# Reading a binder's interface on Crl, one mutant at a time

What does the covered surface look like? It has an oily stretch along a helix, more oily patches on strands, and charges of both signs around them. The target is the sigma factor-binding protein Crl from Thaumasiovibrio, perhaps one domain of it, and the binder is a 72-residue, three-helix minibinder. Every structure and outcome here is computed, not measured: a model predicts each complex, and the scores of its interfaces are compared. Whether any design really binds is unknown.

Target sequence: MKSPTHGRLLIKLAAIGPYLREKKSTKGHYFFDSLITCVNAKKSPESREFWGWWMVLELDNDAPLLIYGIGRYDADGQWINEIPPENALAEVHQNLEHFQVLLAKAMKEHFDMSLPEAFEARSDQQPAFLADQA

Starting binder sequence: QEESEEEEDDRAYREFYRKKYERFEKLFRELKEKLPDDDEKREKLMELARRFYRGQFNLYEAEFLIRALVEQ

Predicted structure:
Amino acid sequence: MKSPTHGRLLIKLAAIGPYLREKKSTKGHYFFDSLITCVNAKKSPESREFWGWWMVLELDNDAPLLIYGIGRYDADGQWINEIPPENALAEVHQNLEHFQVLLAKAMKEHFDMSLPEAFEARSDQQPAFLADQA
Amino acid sequence: QEESEEEEDDRAYREFYRKKYERFEKLFRELKEKLPDDDEKREKLMELARRFYRGQFNLYEAEFLIRALVEQ
Repeated sequence: MKSPTHGRLLIKLAAIGPYLREKKSTKGHYFFDSLITCVNAKKSPESREFWGWWMVLELDNDAPLLIYGIGRYDADGQWINEIPPENALAEVHQNLEHFQVLLAKAMKEHFDMSLPEAFEARSDQQPAFLADQA
Repeated sequence: QEESEEEEDDRAYREFYRKKYERFEKLFRELKEKLPDDDEKREKLMELARRFYRGQFNLYEAEFLIRALVEQ
């Protein structure tokens, strides 16, 4: 199995869709998120918050690891561990599962890597790079 | 050419994201021209741009929110 370069991974991962956060990703540590459902659409657009998910693909280990969380981003971009209402949770989870399928396909197709079937949740923690942005 | 594979990949990555920000800036200028002459809305537009550059939105999310602001 060839060891892909950081640059090659970034390009192929970015091509999956608008999920990769390039500024929050480093070699061996790739951060994705997606904003799925507005928390309160009555707020002015610049102040809106969103229910969503984040995921980290870690490649510095003998095997790939996937870690994710579901919750919301506030208007300042801070991640809040809060379980969405039922309808929003369903939409967020469905979108996350769709992304996982796309990610697994891309990793196998471009890098001959099989991703783990299980994920670790960090529902009560922020991703490290989000915590460092302040 | 003596450029390594890693250097080529790094350059391709930077170019990919340079084009993303160029597309945003073009979008931002076009939508800003449609905004009424209103200091409050202009400041709100600037806040959306700041959130985009801080990495809070992808290009599609940024466009959606800017259009929502312009249409109010």

On the target, L10, I11 and A14 form the oily helix stretch, with L35, P45 and F50 beyond it. R8, R21, K27 and R48 bring positive charge; E22 and E46 bring negative. In the starting model, the binder's helix 1 covers the first stretch, while helix 2, a loop and helix 3 cover the rest.

## 1. Positions 13, 48 and 61

Would the Y13→F + L48→I + E61→D mutant bind the target better or worse than the starting design? Worse, by prediction. Binder F13 still covers the target's L10 and E22 and adds I11, and I48 stays on E46. But E61 had paired with the target's R21 and bonded to the backbone of L35, and D61 hardly meets L35. Aspartate is shorter than glutamate, which may cost it that reach. The starting design remains the best so far.

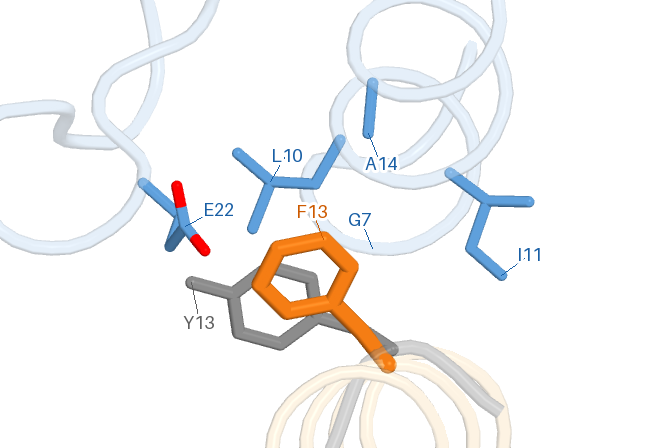
Close-up of Y13→F, old side chain gray and new one orange, with the target's G7, L10, I11, A14 and E22 in blue. The close-ups each come from a single predicted structure, whose polar contacts are dashed; a bond that most other predictions lack is treated as absent in the text.

## 2. Positions 10, 13 and 54

Can D10→M + Y13→F + R54→A out-bind the best design so far? Yes, the prediction says it can. Binder D10 only grazed the target's G7; M10 sits against G7 and L10. F13 reaches L10, I11, L20 and E22, and position 54 has no steady contact before or after. An oily side chain probably suits L10 better than a charged one, though the substitutions came together. This mutant becomes the best design so far.

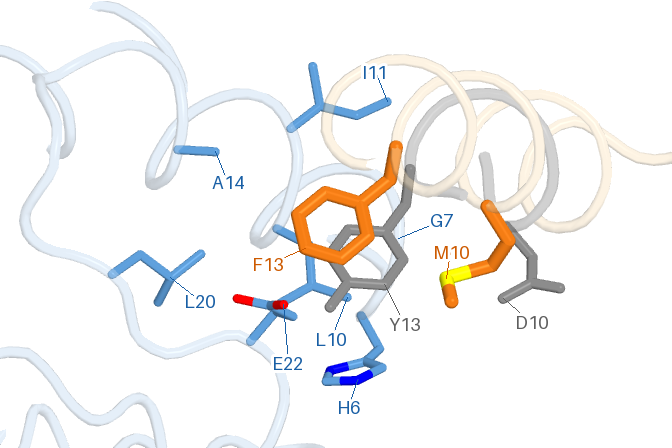
Close-up of D10→M and Y13→F with the target's H6, G7, L10, I11, A14, L20 and E22.

## 3. Positions 13, 16 and 72

Tighter or looser predicted binding after F13→V + F16→H + Q72→L? Neither, really. Binder V13 keeps the target's L10 and I11 but gives up L20 and E22, and H16 only grazes A14, where F16 had packed. Meanwhile L72, at the binder's tail, settles on P45. That oily contact may offset the losses. The best design so far is unchanged.

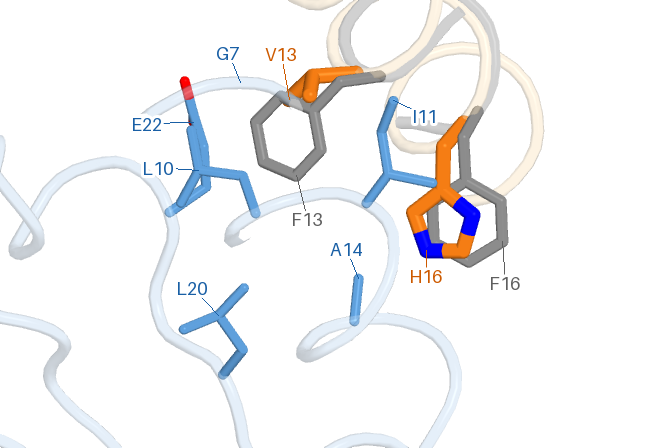
Close-up of F13→V and F16→H with the target's G7, L10, I11, A14, L20 and E22.

## 4. Positions 13, 51 and 57

A basic question: what does F13→M + R51→E + F57→I do to predicted affinity for the target? It reduces it, by a large margin. The model finds no placement it trusts, so there are no new contacts to read. Before, binder F13 covered L10 and its neighbors, the R51 side chain bonded to the backbone of the target's E46 and R48, and F57 covered L35. Putting a negative charge near E46 is one plausible fault among three changes. The mutant is set aside.

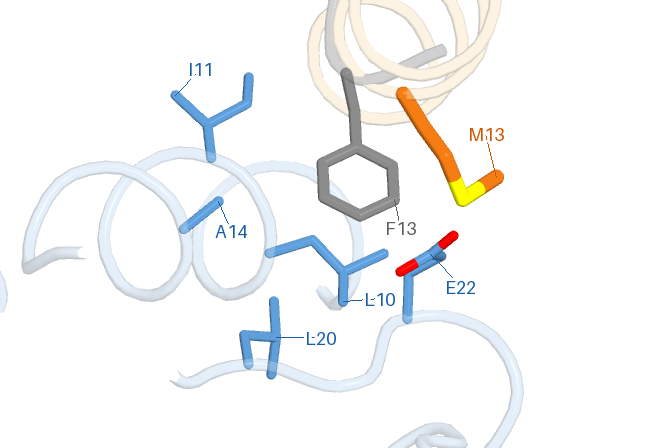
Close-up of F13→M, the mutant laid onto the earlier design's pose, with the target's L10, I11, A14, L20 and E22.

## 5. Positions 6, 9 and 65

Would E6→Q + D9→E + L65→F bind better or worse than the best design so far? Far worse, the model predicts, and again without a trustworthy pose. The binder's E6 had bonded to the target's T5 and the backbone of G7, D9 had paired with R8, and L65 had covered P45 and F50. Phenylalanine is bulkier than leucine, so crowding at 65 is possible, but nothing here separates the three. The best design so far stands.

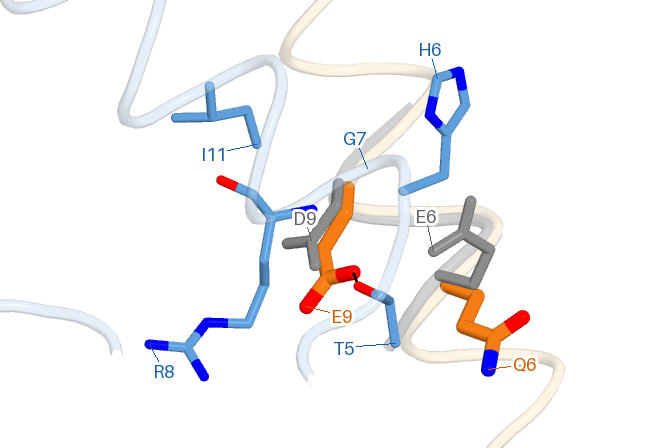
Close-up of E6→Q and D9→E with the target's T5, H6, G7, R8 and I11.

## 6. Positions 13, 16 and 68

Can the F13→V + F16→M + A68→D mutant out-bind the best design so far? Yes, it is predicted to. Binder V13 touches the target's G7, L10 and I11, having left L20 and E22, and M16 holds A14 as F16 did. On helix 3, D68 keeps A68's contact with P45 and adds a salt bridge to R48. Opposite charges meeting there may well help, though the credit is shared. This mutant is carried forward.

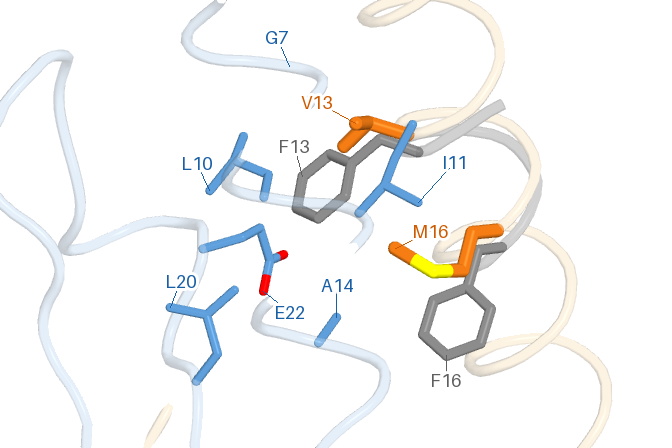
Close-up of F13→V and F16→M with the target's G7, L10, I11, A14, L20 and E22.

## 7. Positions 13, 17 and 57

Tighter or looser predicted binding after V13→M + Y17→H + F57→H? Much looser, with no confident arrangement of the complex. Lost from view are binder V13 on the target's G7, L10 and I11, Y17 on E22, and F57 on L35, where 57 also made a backbone hydrogen bond to R21. Histidine is more polar than phenylalanine, perhaps a poor match for L35. The best design so far holds its place.

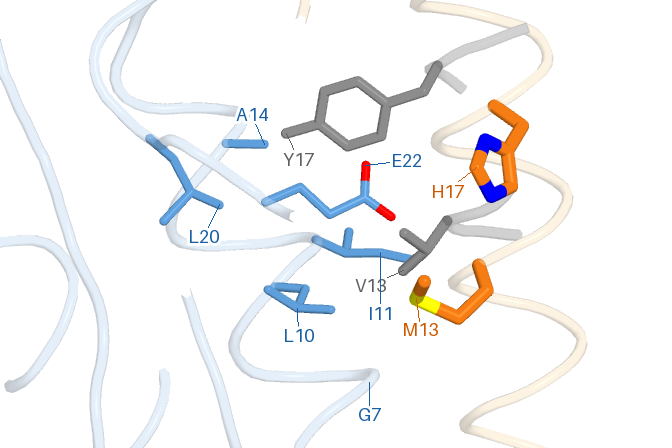
Close-up of V13→M and Y17→H with the target's G7, L10, I11, A14, L20 and E22.

## 8. Positions 16 and 69

What does M16→L + L69→M do to predicted affinity? It reduces it. Binder L16 merely brushes the target's A14, which M16 had covered. At the other end of the interface, M69 keeps L69's contact with P45 and adds E46, yet the total still falls. Leucine is shorter than methionine, which may explain the weaker touch at 16. Neither substitution is kept.

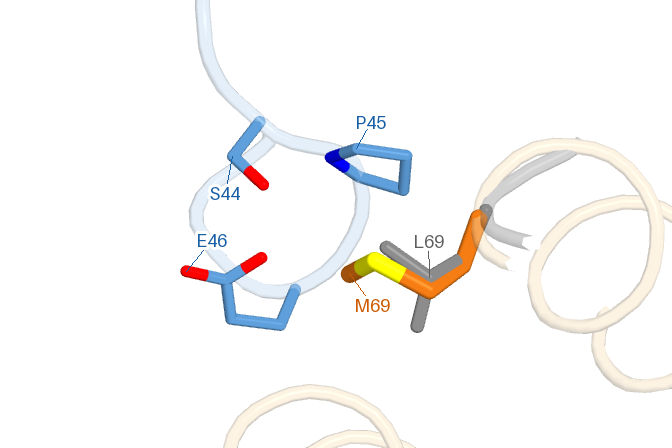
Close-up of L69→M with the target's S44, P45 and E46.

## 9. Positions 57, 58 and 68

Would F57→N + N58→Y + D68→E bind better or worse than the best design so far? Far worse, by prediction, even though Y58 finds new partners: the target's R21, D33, L35 and Y73, with a hydrogen bond to D33. In exchange, the binder loses N58's bond to the backbone of P18. N57 keeps the backbone bond to R21 but leaves L35, and E68 keeps R48 but leaves P45. Polar asparagine is probably a poor stand-in for phenylalanine beside L35. The mutant is dropped.

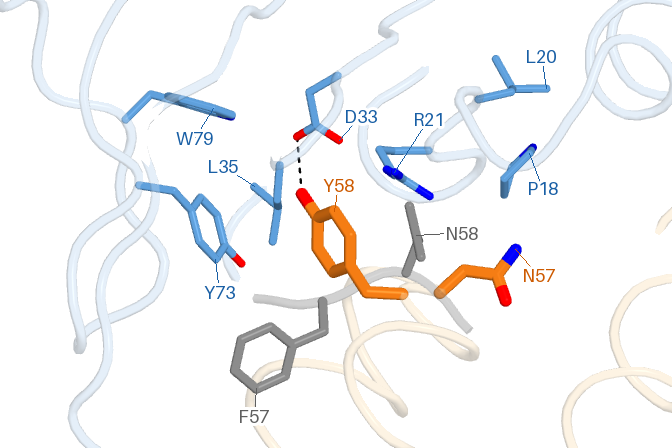
Close-up of F57→N and N58→Y with the target's P18, L20, R21, D33, L35, Y73 and W79.

## 10. Positions 48, 60 and 61

Can L48→F + Y60→R + E61→Y out-bind the best design so far? No, it is predicted to fall far short. Yet binder F48 still covers the target's P45 and E46, R60 still covers P18, and Y61 still covers L35 and bonds to its backbone. The visible losses lie elsewhere: E5 leaves T5, and R51 leaves A75. These contacts don't account for so large a drop. The best design so far is untouched.

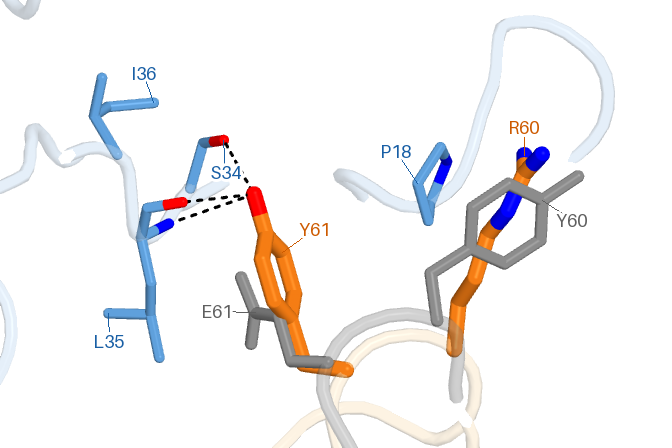
Close-up of Y60→R and E61→Y with the target's P18, S34, L35 and I36.

## 11. Positions 48 and 61

Tighter or looser predicted binding after L48→Y + E61→R? Much looser. Binder Y48 keeps the target's E46 but loses P45. R61 abandons L35, packs on F50 and bonds to the backbone of R48 and D74. R51 gains a salt bridge to D76, while M10, K44 and E47 lose contacts. A positive charge brought near R48 may be unwelcome. The search stays with the earlier design.

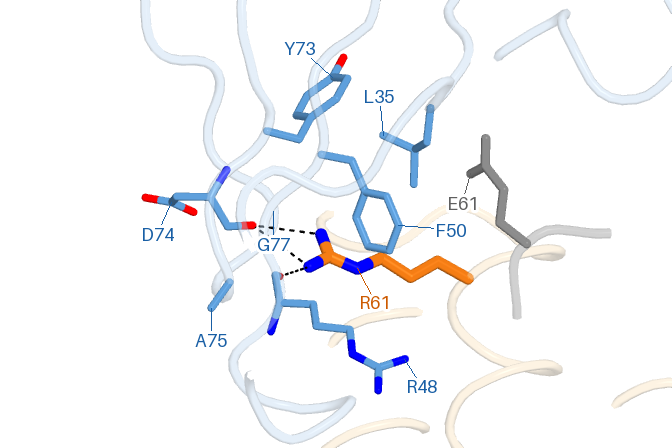
Close-up of E61→R with the target's L35, R48, F50, Y73, D74, A75 and G77.

## 12. Positions 55, 60 and 61

And what does G55→A + Y60→F + E61→S do to predicted affinity? It reduces it greatly, and the model commits to no pose. The contacts at stake were the binder's backbone bond from G55 to the target's R21, Y60 on P18, and E61 on L35. Serine is much shorter than glutamate, so it may not reach L35, but the blame can't be divided. The mutant goes no further.

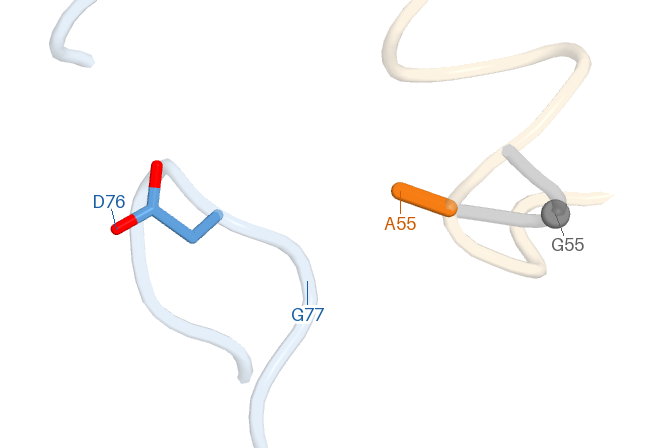
Close-up of G55→A with the target's D76 and G77.

## 13. Positions 6, 13 and 65

Would E6→F + V13→I + L65→K bind better or worse than the best design so far? Far worse, the model expects, with no reliable pose. Binder E6 had touched the target's T5, V13 had covered G7, L10 and I11, and L65 had covered P45 and F50. A charged lysine is an unlikely partner for those last two oily residues. The best design so far keeps its title.

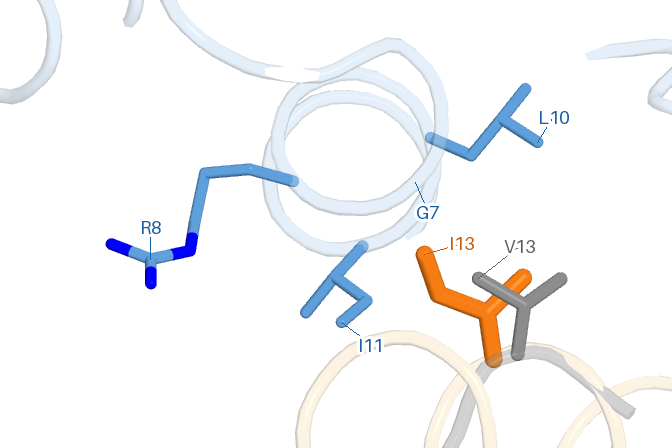
Close-up of V13→I, the mutant laid onto the earlier design's pose, with the target's G7, R8, L10 and I11.

## 14. Positions 51, 56 and 61

Can R51→M + Q56→K + E61→N out-bind the best design so far? No, it is predicted to fall short. The binder's R51 side chain had bonded to the backbone of the target's E46, R48 and A75; M51 barely meets E46 and A75. K56 keeps G77 but loses its bond to the backbone of D76, and N61 keeps L35 without the bond. Methionine's oily side chain can't replace arginine's hydrogen bonds, a likely part of the cost. Nothing is carried forward.

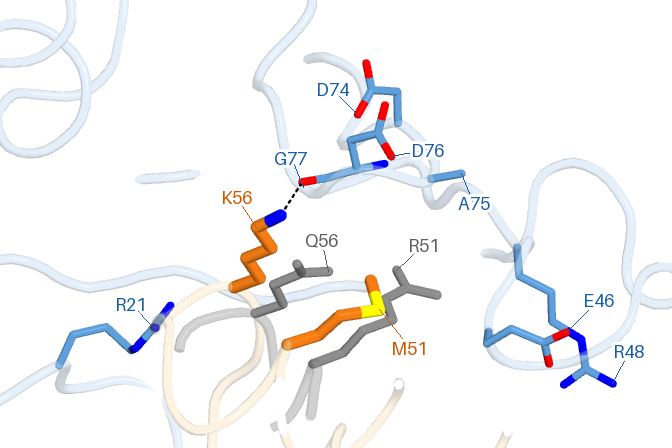
Close-up of R51→M and Q56→K with the target's R21, E46, R48, D74, A75, D76 and G77.

## 15. Positions 10, 51 and 65

Tighter or looser predicted binding after M10→T + R51→T + L65→V? Much looser, and no pose earns confidence. Binder M10 had covered the target's L10, R51 had held the backbone of E46, R48 and A75, and L65 had covered P45 and F50. All three replacements are smaller, so lost reach is a fair suspicion. The best design so far remains.

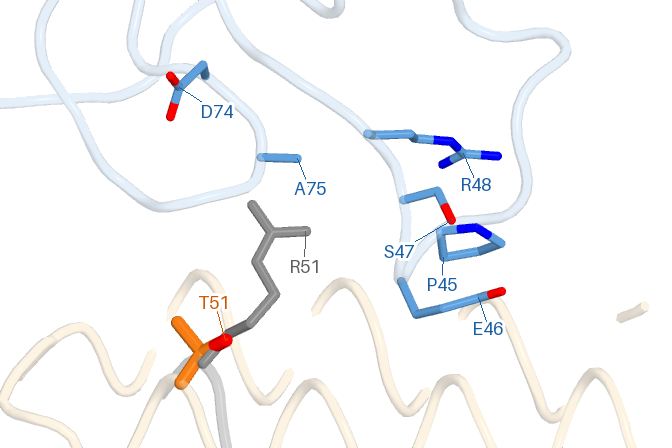
Close-up of R51→T, the mutant laid onto the earlier design's pose, with the target's P45, E46, S47, R48, D74 and A75.

## 16. Positions 13 and 61

What does V13→F + E61→D do to predicted affinity? It raises it. Binder F13 covers the target's L10 and I11 and regains E22, though it leaves G7. M10 picks up G7, M16 moves from A14 to I11, and K44 pairs with E46. D61 barely touches L35, and its bond to that backbone is gone. The larger phenylalanine may fill the oily stretch better, but the pair isn't separated. This mutant becomes the best design so far.

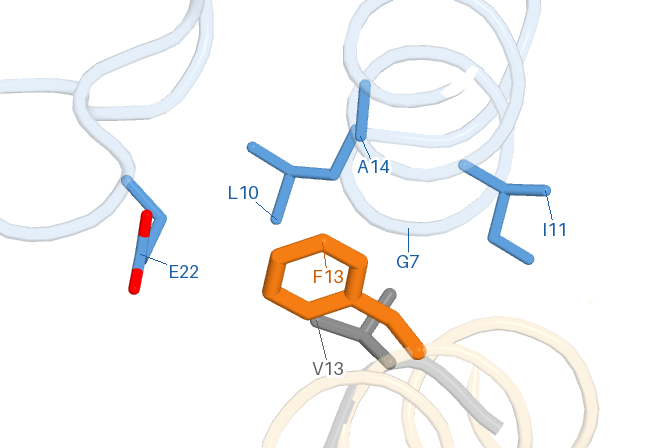
Close-up of V13→F with the target's G7, L10, I11, A14 and E22.

## 17. Positions 6, 54 and 65

Would E6→K + A54→T + L65→A bind better or worse than the best design so far? Far worse, by prediction, again with no dependable pose. Binder E6 had touched the target's T5, A54 had only grazed K23, and L65 had covered P45 and F50. In the starting model E6 also paired with K27, so a lysine here may meet like charge. The best design so far is kept.

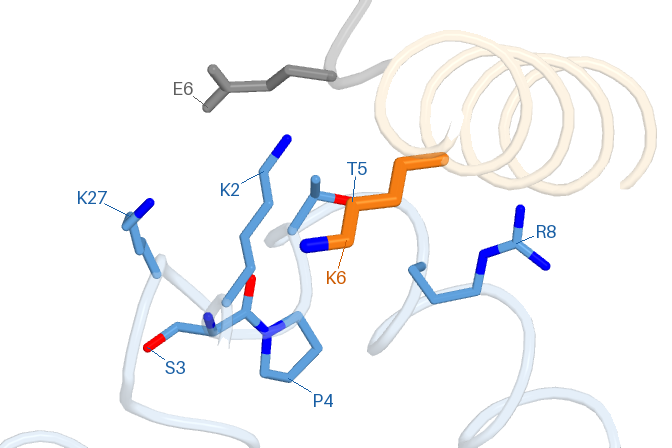
Close-up of E6→K, the mutant laid onto the earlier design's pose, with the target's K2, S3, P4, T5, R8 and K27.

## 18. Positions 12, 17 and 54

Can A12→E + Y17→V + A54→K out-bind the best design so far? No, the prediction is a tie. Binder E12 gains a salt bridge to the target's R8 and packs on I11, V17 stays on E22, and K54 only grazes K23. Against that, R51 leaves A75, and Q56 loses G77 and its backbone bond to Y73. The new charge pair may simply offset those losses. A tie changes nothing, so the earlier design stays.

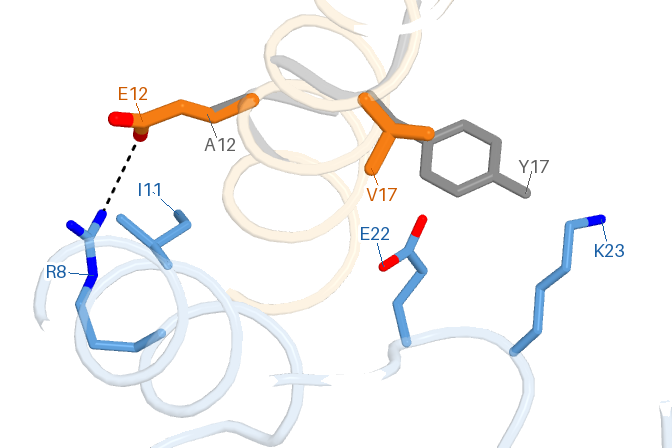
Close-up of A12→E and Y17→V with the target's R8, I11, E22 and K23.

## 19. Positions 21 and 57

Tighter or looser predicted binding after Y21→K + F57→L? Much looser, with no confident pose. Binder Y21 had only brushed the target's E22 and K23, whereas F57 had covered L35 and made a backbone bond to R21. Leucine is still oily but smaller and not aromatic, which may matter at 57. The mutant is not kept.

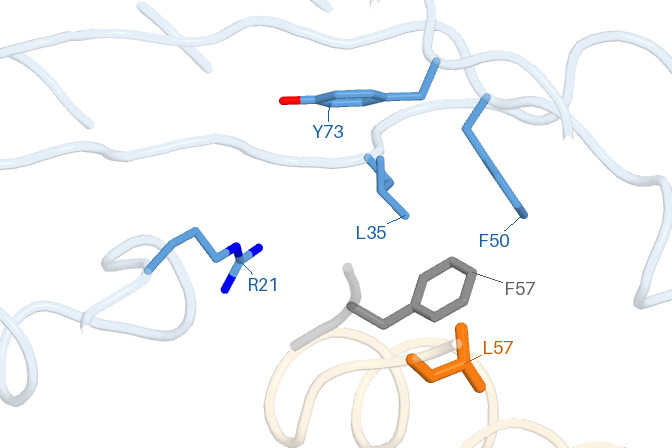
Close-up of F57→L with the target's R21, L35, F50 and Y73.

## The design that emerges

Which design leads overall? It is the V13→F + E61→D mutant, predicted to bind far better than the start. It differs from the start by D10→M, Y13→F, F16→M, R54→A, E61→D and A68→D.

Final binder sequence: QEESEEEEDMRAFREMYRKKYERFEKLFRELKEKLPDDDEKREKLMELARRFYAGQFNLYDAEFLIRDLVEQ

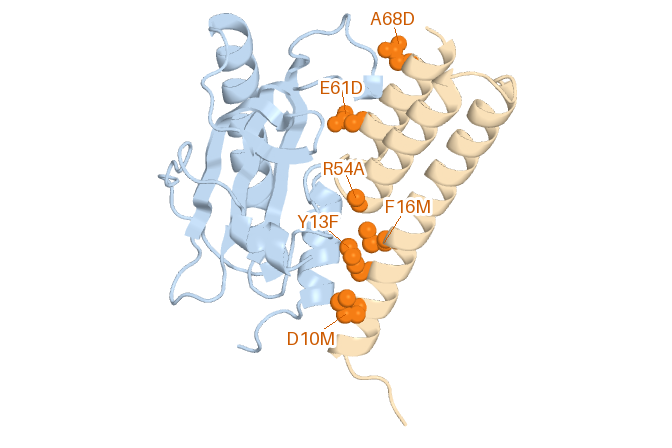
The whole final complex, target pale blue and binder pale orange, with the side chains that differ from the start as orange spheres.

## What this target wants from a binder

What do the predictions favor? Along helix 1, they favor oily side chains at 10, 13 and 16 over the target's L10, I11 and A14. Methionine serves at 10 and 16, and phenylalanine or valine at 13. Methionine or isoleucine at 13 appears only in mutants that fail badly, always in company.

At the edges, they favor charge that answers charge: acids at 5, 6 and 9 near the target's K2, T5 and R8, aspartate at 68 for R48, and lysine at 20 and 44 for E22 and E46. Every substitution at E6 coincides with one at L65, so those two can't be told apart. L65 also changes once without E6, and that mutant fares far worse too.

Further along, the predictions favor keeping F57 on L35, L65 on P45 and F50, and R51 on the backbone around E46. Every mutant that alters any of these is predicted worse, usually far worse, though never by that change alone. Position 48 looks similar: isoleucine, phenylalanine and tyrosine all appear in losing mutants. Position 61 is less clear, since aspartate appears in one worse mutant and one better, while tyrosine, arginine, serine and asparagine appear only in worse ones.

What, then, is best avoided? Polar or charged side chains against the oily patches, short ones where R51 reaches, and positive charge near the target's own lysines and arginines. These are leanings drawn from predictions, and mostly from substitutions made together.